Biochemist: The target is a bacterial co-chaperone DjlA N-terminal domain-containing protein: MDIGLNGFSAAQQRALLELLVLAMYADGHLTTIEDEQLQKLLTAFGHTEEFDRQREFDAAVTRMRPFAQSIQKAKEQALLLADAFTTRSQQKQVYGAVQQMMTSDQHVSSWESTLLSELGLKFRM

The starting nanobody, numbered sequentially along its chain, is: QVQLVESGGGLVQSGDSLRLSCTASGRSISFLLMGWYRQAPGKRRELVADIDTDGNTVYADSVKGRFTISRDNTKDTVYLQMNSLKPEDTAVYYCNAKPPGSFDFYWGKGTQVTVSS

The two are predicted to dock like this:
Amino acid sequence: MDIGLNGFSAAQQRALLELLVLAMYADGHLTTIEDEQLQKLLTAFGHTEEFDRQREFDAAVTRMRPFAQSIQKAKEQALLLADAFTTRSQQKQVYGAVQQMMTSDQHVSSWESTLLSELGLKFRM
Amino acid sequence: QVQLVESGGGLVQSGDSLRLSCTASGRSISFLLMGWYRQAPGKRRELVADIDTDGNTVYADSVKGRFTISRDNTKDTVYLQMNSLKPEDTAVYYCNAKPPGSFDFYWGKGTQVTVSS
């Protein structure tokens, strides 16, 4: 995940992490690449100790669990989280990160394609 | 390491009930987020229900009111009671566990549930 994270506020960092976790619930699995990218993301956010990264990830999972009830609830939450990203550069970075997380083979689920499509419309991609 | 073994799947008729069990070994489930996912033919795996360490549950809207997840920490077992089964519930059902601080979930091998009309 090649994200220019230096320009993101703490609230934007949390929103990006939550978007990525929300996308992950589609199949309940992290590939090795996704795991490495989440570790790098959390380190770039300033969580240099393993315990802090684990705590931030656990908190994001807890906050996002209720929105896994349906694709409609997931869409609504994704759009609310997307409101944190107001510049074109930020929006492109977030869209790319979510897209990258949603692929580990050649197939994108209806959940993943719906979330990515909604985000794309929101960001005019 | 957590190892998960599902049981209780089978072939049933529309309207029937089934109860799935998932027994964990390697560590106590007392501190694990436990869940059930399912994968229908030609589809990706989706959440069915989960239950956290405090007993708070999340259900997919498609199963709410029909399925109930529960946990028995003394037996290291999580259950999925499935009532009013429909052909659309046909899938391989997987148990999963997320320990605190894990960036990945542990998965069982799955148990087949087939609901004929």
């Amino acid at each position: 995940m090649d994200i220019g994270l230096n320009g993101f506020s703490a609230a934007q960092q949390r929103a990006l992490l939550e978007l990525l976790v929300l996308a992950m619930y589609a199949d309940g699995h992290l590939t090795t690449i996704e795991d490495e990218q989440l570790q790098k993301l959390l380190t770039a956010f300033g969580h240099t100790e393993e315990f802090d990264r684990q705590r931030e990830f656990d908190a994001a999972v807890t906050r996002m669990r209720p929105f896994a009830q349906s694709i409609q609830k997931a869409k609504e939450q994704a759009l609310l989280l997307a409101d944190a990203f107001t510049t074109r550069s930020q929006q492109k970075q977030v869209y790319g990160a979510v897209q990258q997380m949603m692929t580990s083979d050649q197939h994108v689920s209806s959940w993943e394609s719906t979330l990515l499509s909604e985000l794309g419309l929101k960001f005019r991609m | 390491q957590v190892q998960l073994v599902e049981s209780g799947g089978g072939l049933v008729q529309s309207g029937d009930s089934l109860r799935l069990s998932c027994t964990a070994s390697g560590r106590s489930i007392s501190f694990l987020l436990m869940g059930w996912y399912r994968q229908a033919p030609g589809k990706r795996r989706e959440l069915v229900a989960d239950i956290d360490t405090d007993g708070n549950t999340v259900y997919a809207d498609s199963v709410k009111g029909r399925f109930t997840i529960s946990r028995d920490n003394t037996k290291d077992t999580v259950y999925l009671q499935m009532n009013s089964l429909k052909p659309e519930d046909t899938a391989v059902y997987y148990c999963n566990a997320k320990p605190p601080g894990s960036f990945d979930f542990y998965w069982g091998k799955g148990t087949q549930v087939t609901v004929s009309s």

Structural biologist: All structures and changes in binding here are predictions, not measurements.

Biochemist: The first candidate changes the binder's Thr53 to Val in CDR2 and Pro99 to Val in CDR3. Neither original residue steadily touches the target. Does this raise, lower or preserve binding?

Structural biologist: It lowers predicted binding. Neither valine makes a steady contact, so contacts don't explain the loss. The starting design remains the template.

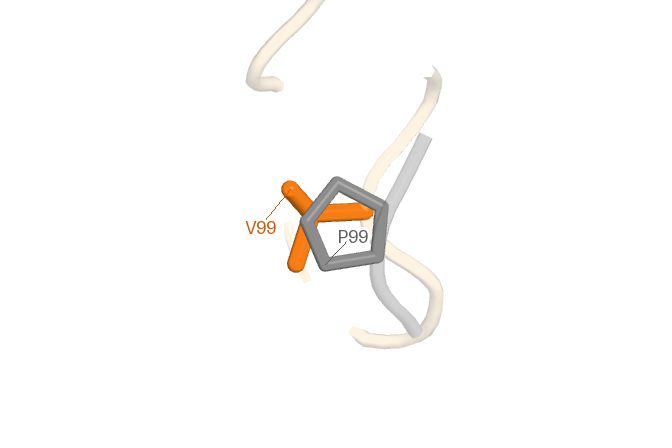
Pro99 to Val, with no target residue close enough to draw; close-ups show old side chains in gray, new ones in orange and target residues in blue. Only one of the repeated predictions is pictured each time, with dashes for its possible hydrogen bonds; only those that persist from model to model count as bonds in the text.

Biochemist: Next come Thr57 to Val in CDR2 and Lys98 to Glu in CDR3. Thr57 grazes the target's Arg65, while Lys98 rests against its Phe57 and Val61 and forms a salt bridge with its Asp58. Is binding left intact?

Structural biologist: No, it is predicted to be severely impaired, and the binder cannot be placed reliably. Glutamate would face Asp58 with a like charge, a plausible cause, though the mutations aren't separated.

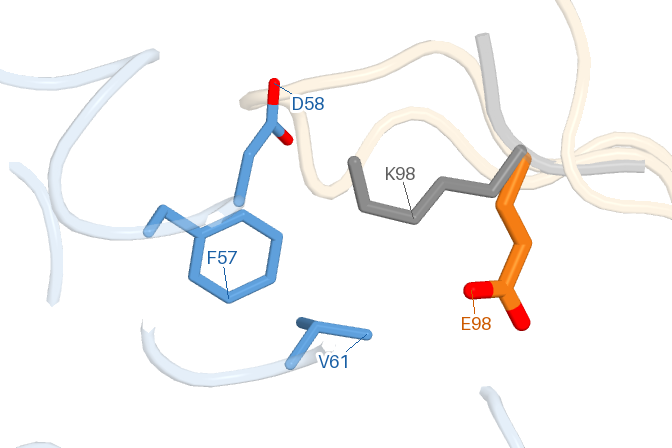
Lys98 to Glu, with the target's Phe57, Asp58 and Val61.

Biochemist: Suppose we introduce Asp50 to Trp in CDR2 and Ser102 to Met in CDR3. Asp50 forms a salt bridge with the target's Arg65, and Ser102 brushes its Phe57 and Asp58. What happens?

Structural biologist: Binding would probably weaken greatly, and no dependable pose emerges. Tryptophan gives up the charge pairing and both replacements add bulk, but either mutation could be responsible.

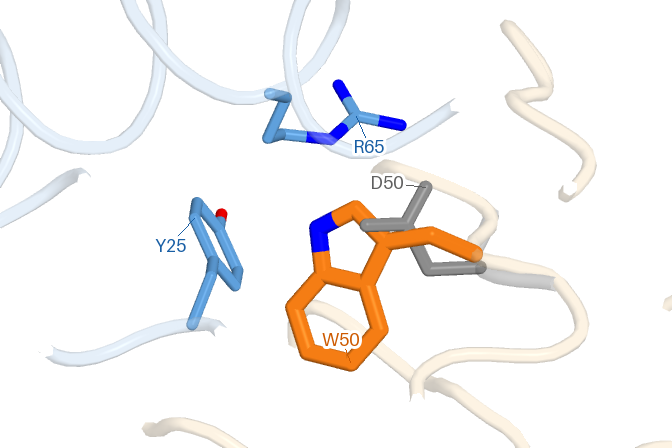
Asp50 to Trp, with the target's Tyr25 and Arg65.

Biochemist: Val58 in CDR2 lies against the target's Arg65 and Pro66. Does binding rise after Val58 to Thr?

Structural biologist: No, predicted binding falls sharply, leaving the pose uncertain. Threonine has nearly valine's shape but swaps a methyl for a hydroxyl, suggesting that this spot needs a nonpolar surface.

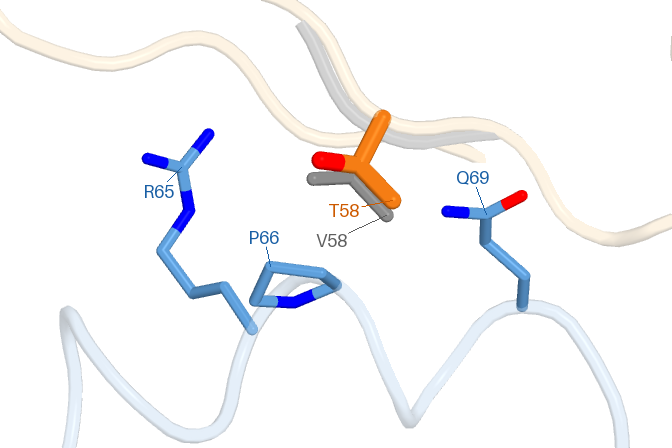
Val58 to Thr, with the target's Arg65, Pro66 and Gln69.

Biochemist: Leu33 in CDR1 and Asp52 in CDR2 both press against the target's Arg65, and Asp52 also forms a salt bridge with it. Which way does binding go with Leu33 to Val plus Asp52 to Ser?

Structural biologist: Far down, in the prediction, with no settled binding position. Shortening both side chains and removing a charge probably loosens the hold on Arg65, though I can't divide the blame.

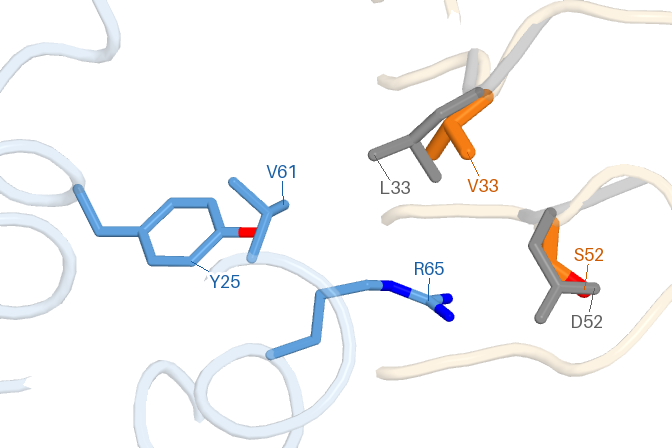
Leu33 to Val and Asp52 to Ser, with the target's Tyr25, Val61 and Arg65.

Biochemist: Phe105 in CDR3 sits against the target's Gly28. Does Phe105 to Val leave binding intact?

Structural biologist: No, modelled binding is badly impaired and the placement becomes unreliable. Glycine leaves backbone exposed, which a broad ring can cover and a short valine probably cannot.

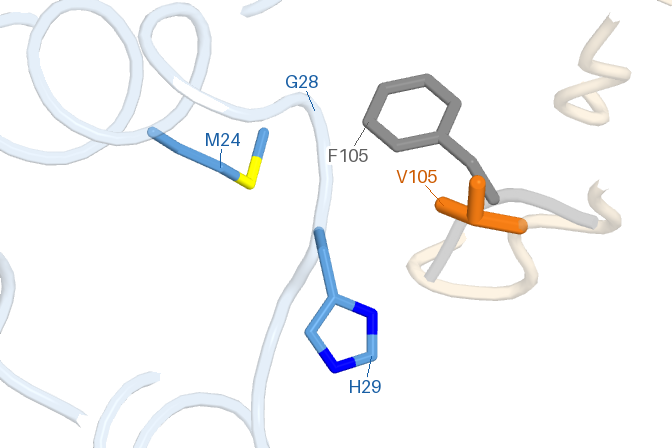
Phe105 to Val, with the target's Met24, Gly28 and His29.

Biochemist: Suppose CDR2 takes Thr57 to Asp and Tyr59 to Leu. Thr57 only skims the target's Arg65, and Tyr59 its Gln69. What would binding do?

Structural biologist: It would likely improve. Asp57 still only skims Arg65, while Leu59 makes a backbone hydrogen bond to Gln69. Extra negative charge near the arginine may help, or leucine may let the backbone settle closer; neither is isolated. Both mutations enter the template.

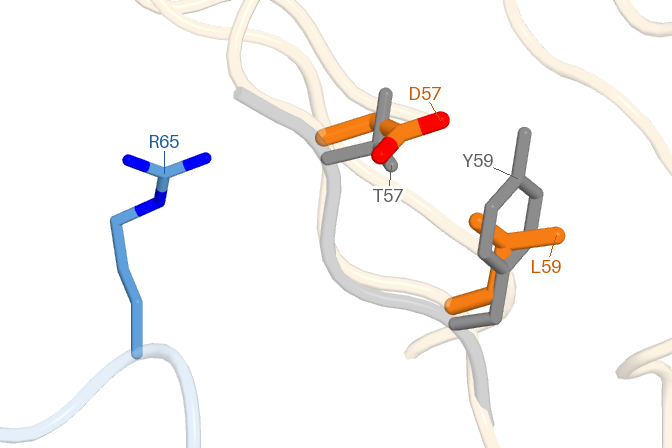
Thr57 to Asp and Tyr59 to Leu, with the target's Arg65.

Biochemist: In this template, Leu33 still leans on the target's Arg65. Does binding rise with Leu33 to Gln?

Structural biologist: No, it is computed to fall steeply, without a trustworthy pose. Glutamine is similar in size but polar, so the contact with arginine probably depends on leucine's hydrocarbon surface.

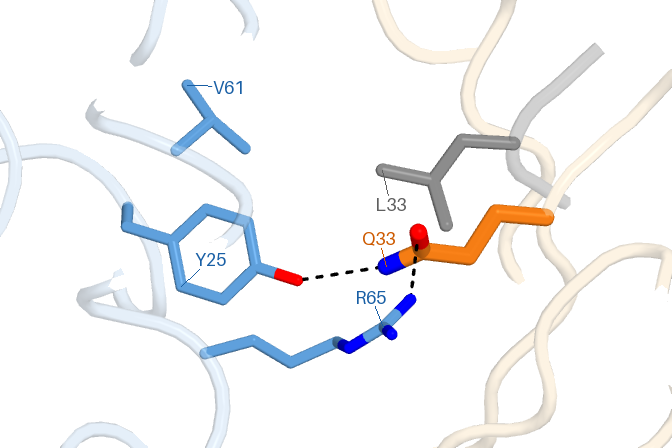
Leu33 to Gln, with the target's Tyr25, Val61 and Arg65.

Biochemist: At that same contact with Arg65, does Leu33 to Met raise, lower or preserve binding?

Structural biologist: It lowers predicted binding, though less than glutamine does. Methionine still lies against Arg65. Staying nonpolar seems to help, but leucine's branched shape apparently fits better, so it stays.

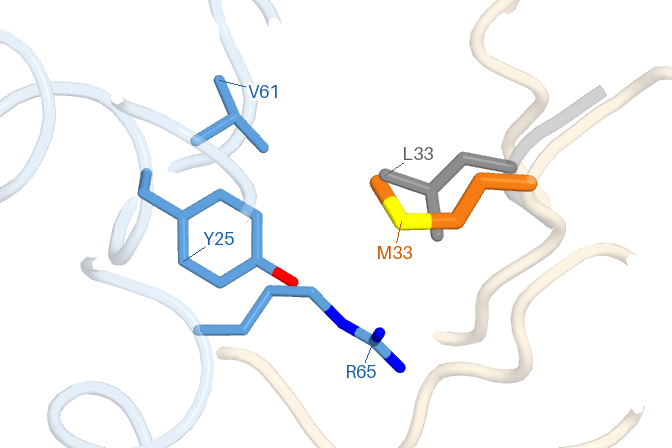
Leu33 to Met, with the target's Tyr25, Val61 and Arg65.

Biochemist: The template's Asp50 hydrogen-bonds to the target's Tyr25 as well as pairing with its Arg65. Does binding survive Asp50 to Tyr?

Structural biologist: No, the prediction shows a large loss and no convincing pose. This time the mutation stands alone. Together with the tryptophan candidate, it suggests that an aromatic ring cannot stand in for a small acid here.

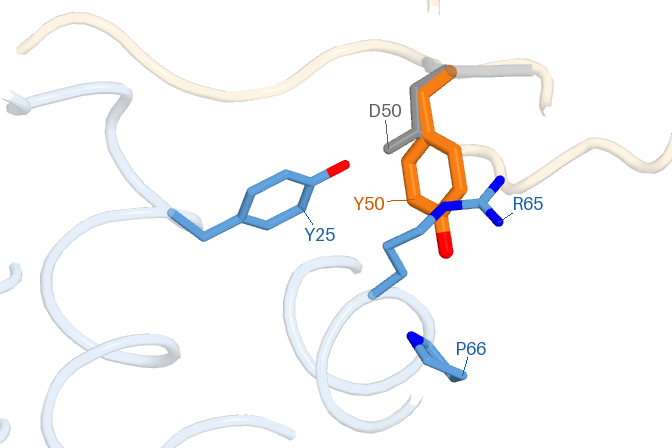
Asp50 to Tyr, with the target's Tyr25, Arg65 and Pro66.

Biochemist: Ser102 makes only glancing contact with the target's Phe57 and Asp58. What would happen with Ser102 to Thr?

Structural biologist: Binding would likely improve. Thr102 touches those residues and the target's Gln54 only lightly, but contacts shift elsewhere. The binder's framework Leu47 moves from the target's Ala68 to its Tyr25 and Ala26, and the binder's Phe105 gains the target's Thr31. Meanwhile, framework Asp61 loses its packing against the target's Gln69 and its salt bridge to Lys73. Threonine's branching may steady CDR3 and reseat the binder. This becomes the template.

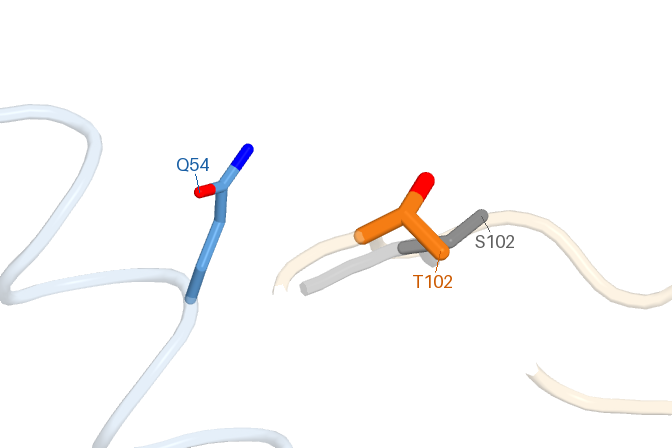
Ser102 to Thr, with the target's Gln54.

Biochemist: The binder's Val58 now rests on the target's Arg65 and Gln69. Does Val58 to Trp increase binding?

Structural biologist: No, predicted binding drops heavily, and the binder finds no clear position. Being hydrophobic is apparently not enough, as tryptophan is probably too large.

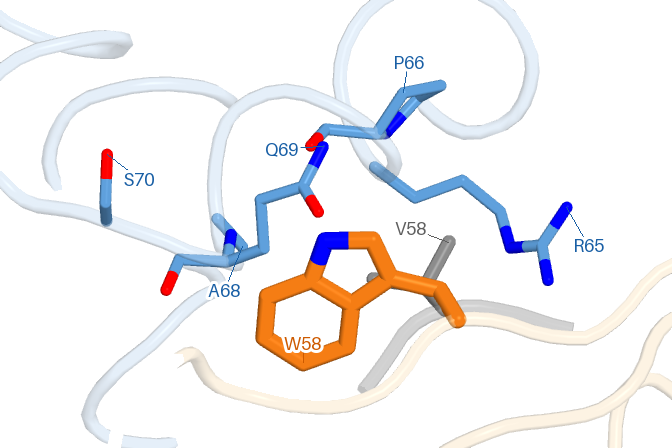
Val58 to Trp, with the target's Arg65, Pro66, Ala68, Gln69 and Ser70.

Biochemist: Phe103 in CDR3 nestles among the target's helical residues Leu38, Gln39, Leu42, Arg53, Gln54 and Phe57. Does Phe103 to Ile raise, lower or preserve binding?

Structural biologist: It lowers predicted binding greatly. Isoleucine keeps Gln39 and Phe57 and picks up the target's Leu30 and Asp35, but loses the rest. The binder's Gly101 also loses its backbone hydrogen bond to the target's Asp58. The pocket seems to need the ring's reach.

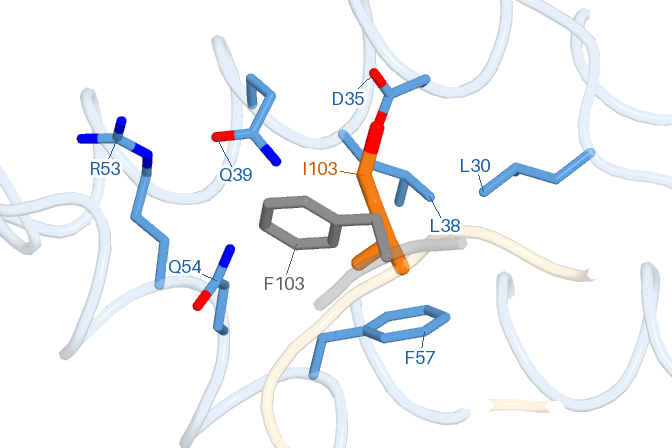
Phe103 to Ile, with the target's Leu30, Asp35, Leu38, Gln39, Arg53, Gln54 and Phe57.

Biochemist: In that same pocket, does Phe103 to Ser leave binding intact?

Structural biologist: No, it is predicted to be much weaker. Serine touches the target's Leu30, Asp35 and Phe57 and hydrogen-bonds to Asp35, which apparently cannot make up for a poorly filled pocket. The binder's framework Arg44 also loses contact with the target's Asp27, Asp105 and His107.

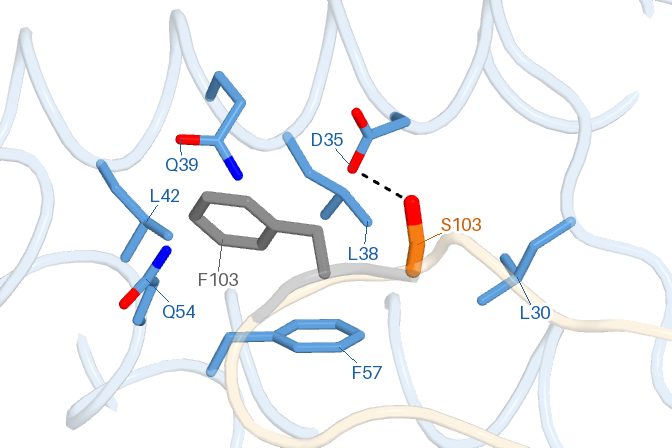
Phe103 to Ser, with the target's Leu30, Asp35, Leu38, Gln39, Leu42, Gln54 and Phe57.

Biochemist: Suppose the binder's Val58, against the target's Arg65 and Gln69, becomes Asn. What happens?

Structural biologist: Binding would probably weaken drastically, with no reliable pose. Taken with threonine and tryptophan, this points to a site needing something both compact and nonpolar.

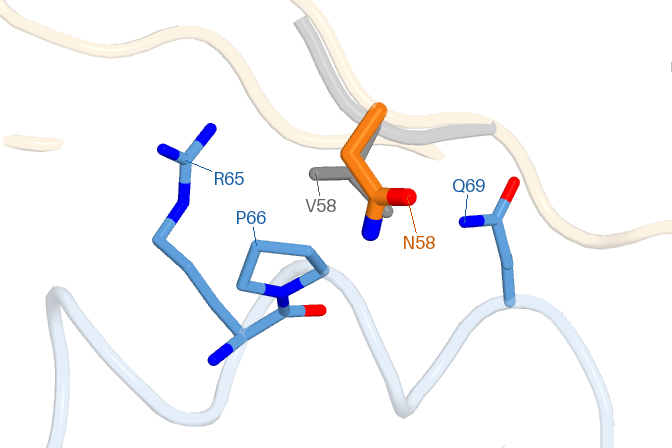
Val58 to Asn, with the target's Arg65, Pro66 and Gln69.

Biochemist: Which design comes out best overall?

Structural biologist: The template carrying Thr57 to Asp, Tyr59 to Leu and Ser102 to Thr. It is predicted to bind far better than the start, with moderate confidence in the interface. Its sequence is: QVQLVESGGGLVQSGDSLRLSCTASGRSISFLLMGWYRQAPGKRRELVADIDTDGNDVLADSVKGRFTISRDNTKDTVYLQMNSLKPEDTAVYYCNAKPPGTFDFYWGKGTQVTVSS

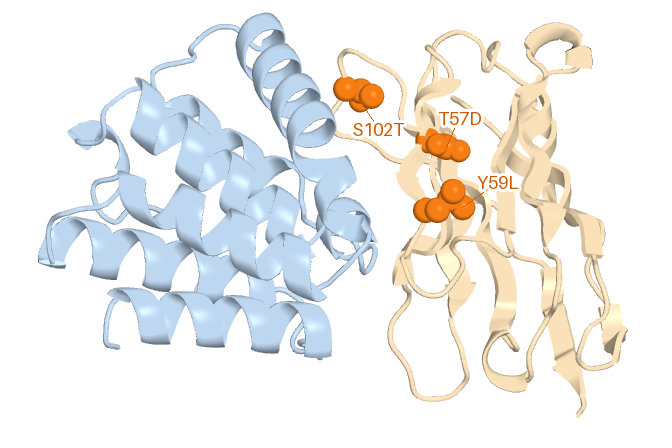
The final complex, with the target pale blue, the binder pale orange and side chains that differ from the start as orange spheres.

Biochemist: What does this target want from a binder?

Structural biologist: The predictions favor surrounding the target's Arg65 with the binder's acidic Asp50 and Asp52 and closely fitting, nonpolar Leu33 and Val58. In CDR3 they favor aromatic rings: Phe103 in the helical pocket, and Phe105, which ends up against the target's Leu30, Thr31 and Phe57. Positive Lys98 complements the target's Asp58, though neither it nor Asp52 is changed alone. In the framework, Arg44 pairs with the target's Asp27 and Asp105, and Leu47 lies on its Tyr25 and Ala26, both untested by mutation.

The predicted gains come at the lightly touching edges, from Asp57 with Leu59 and from Thr102. The changes to avoid are polar residues at binder positions 33 and 58, bulky rings at 50 and 58, smaller side chains at 103 and 105, and probably an acid at 98.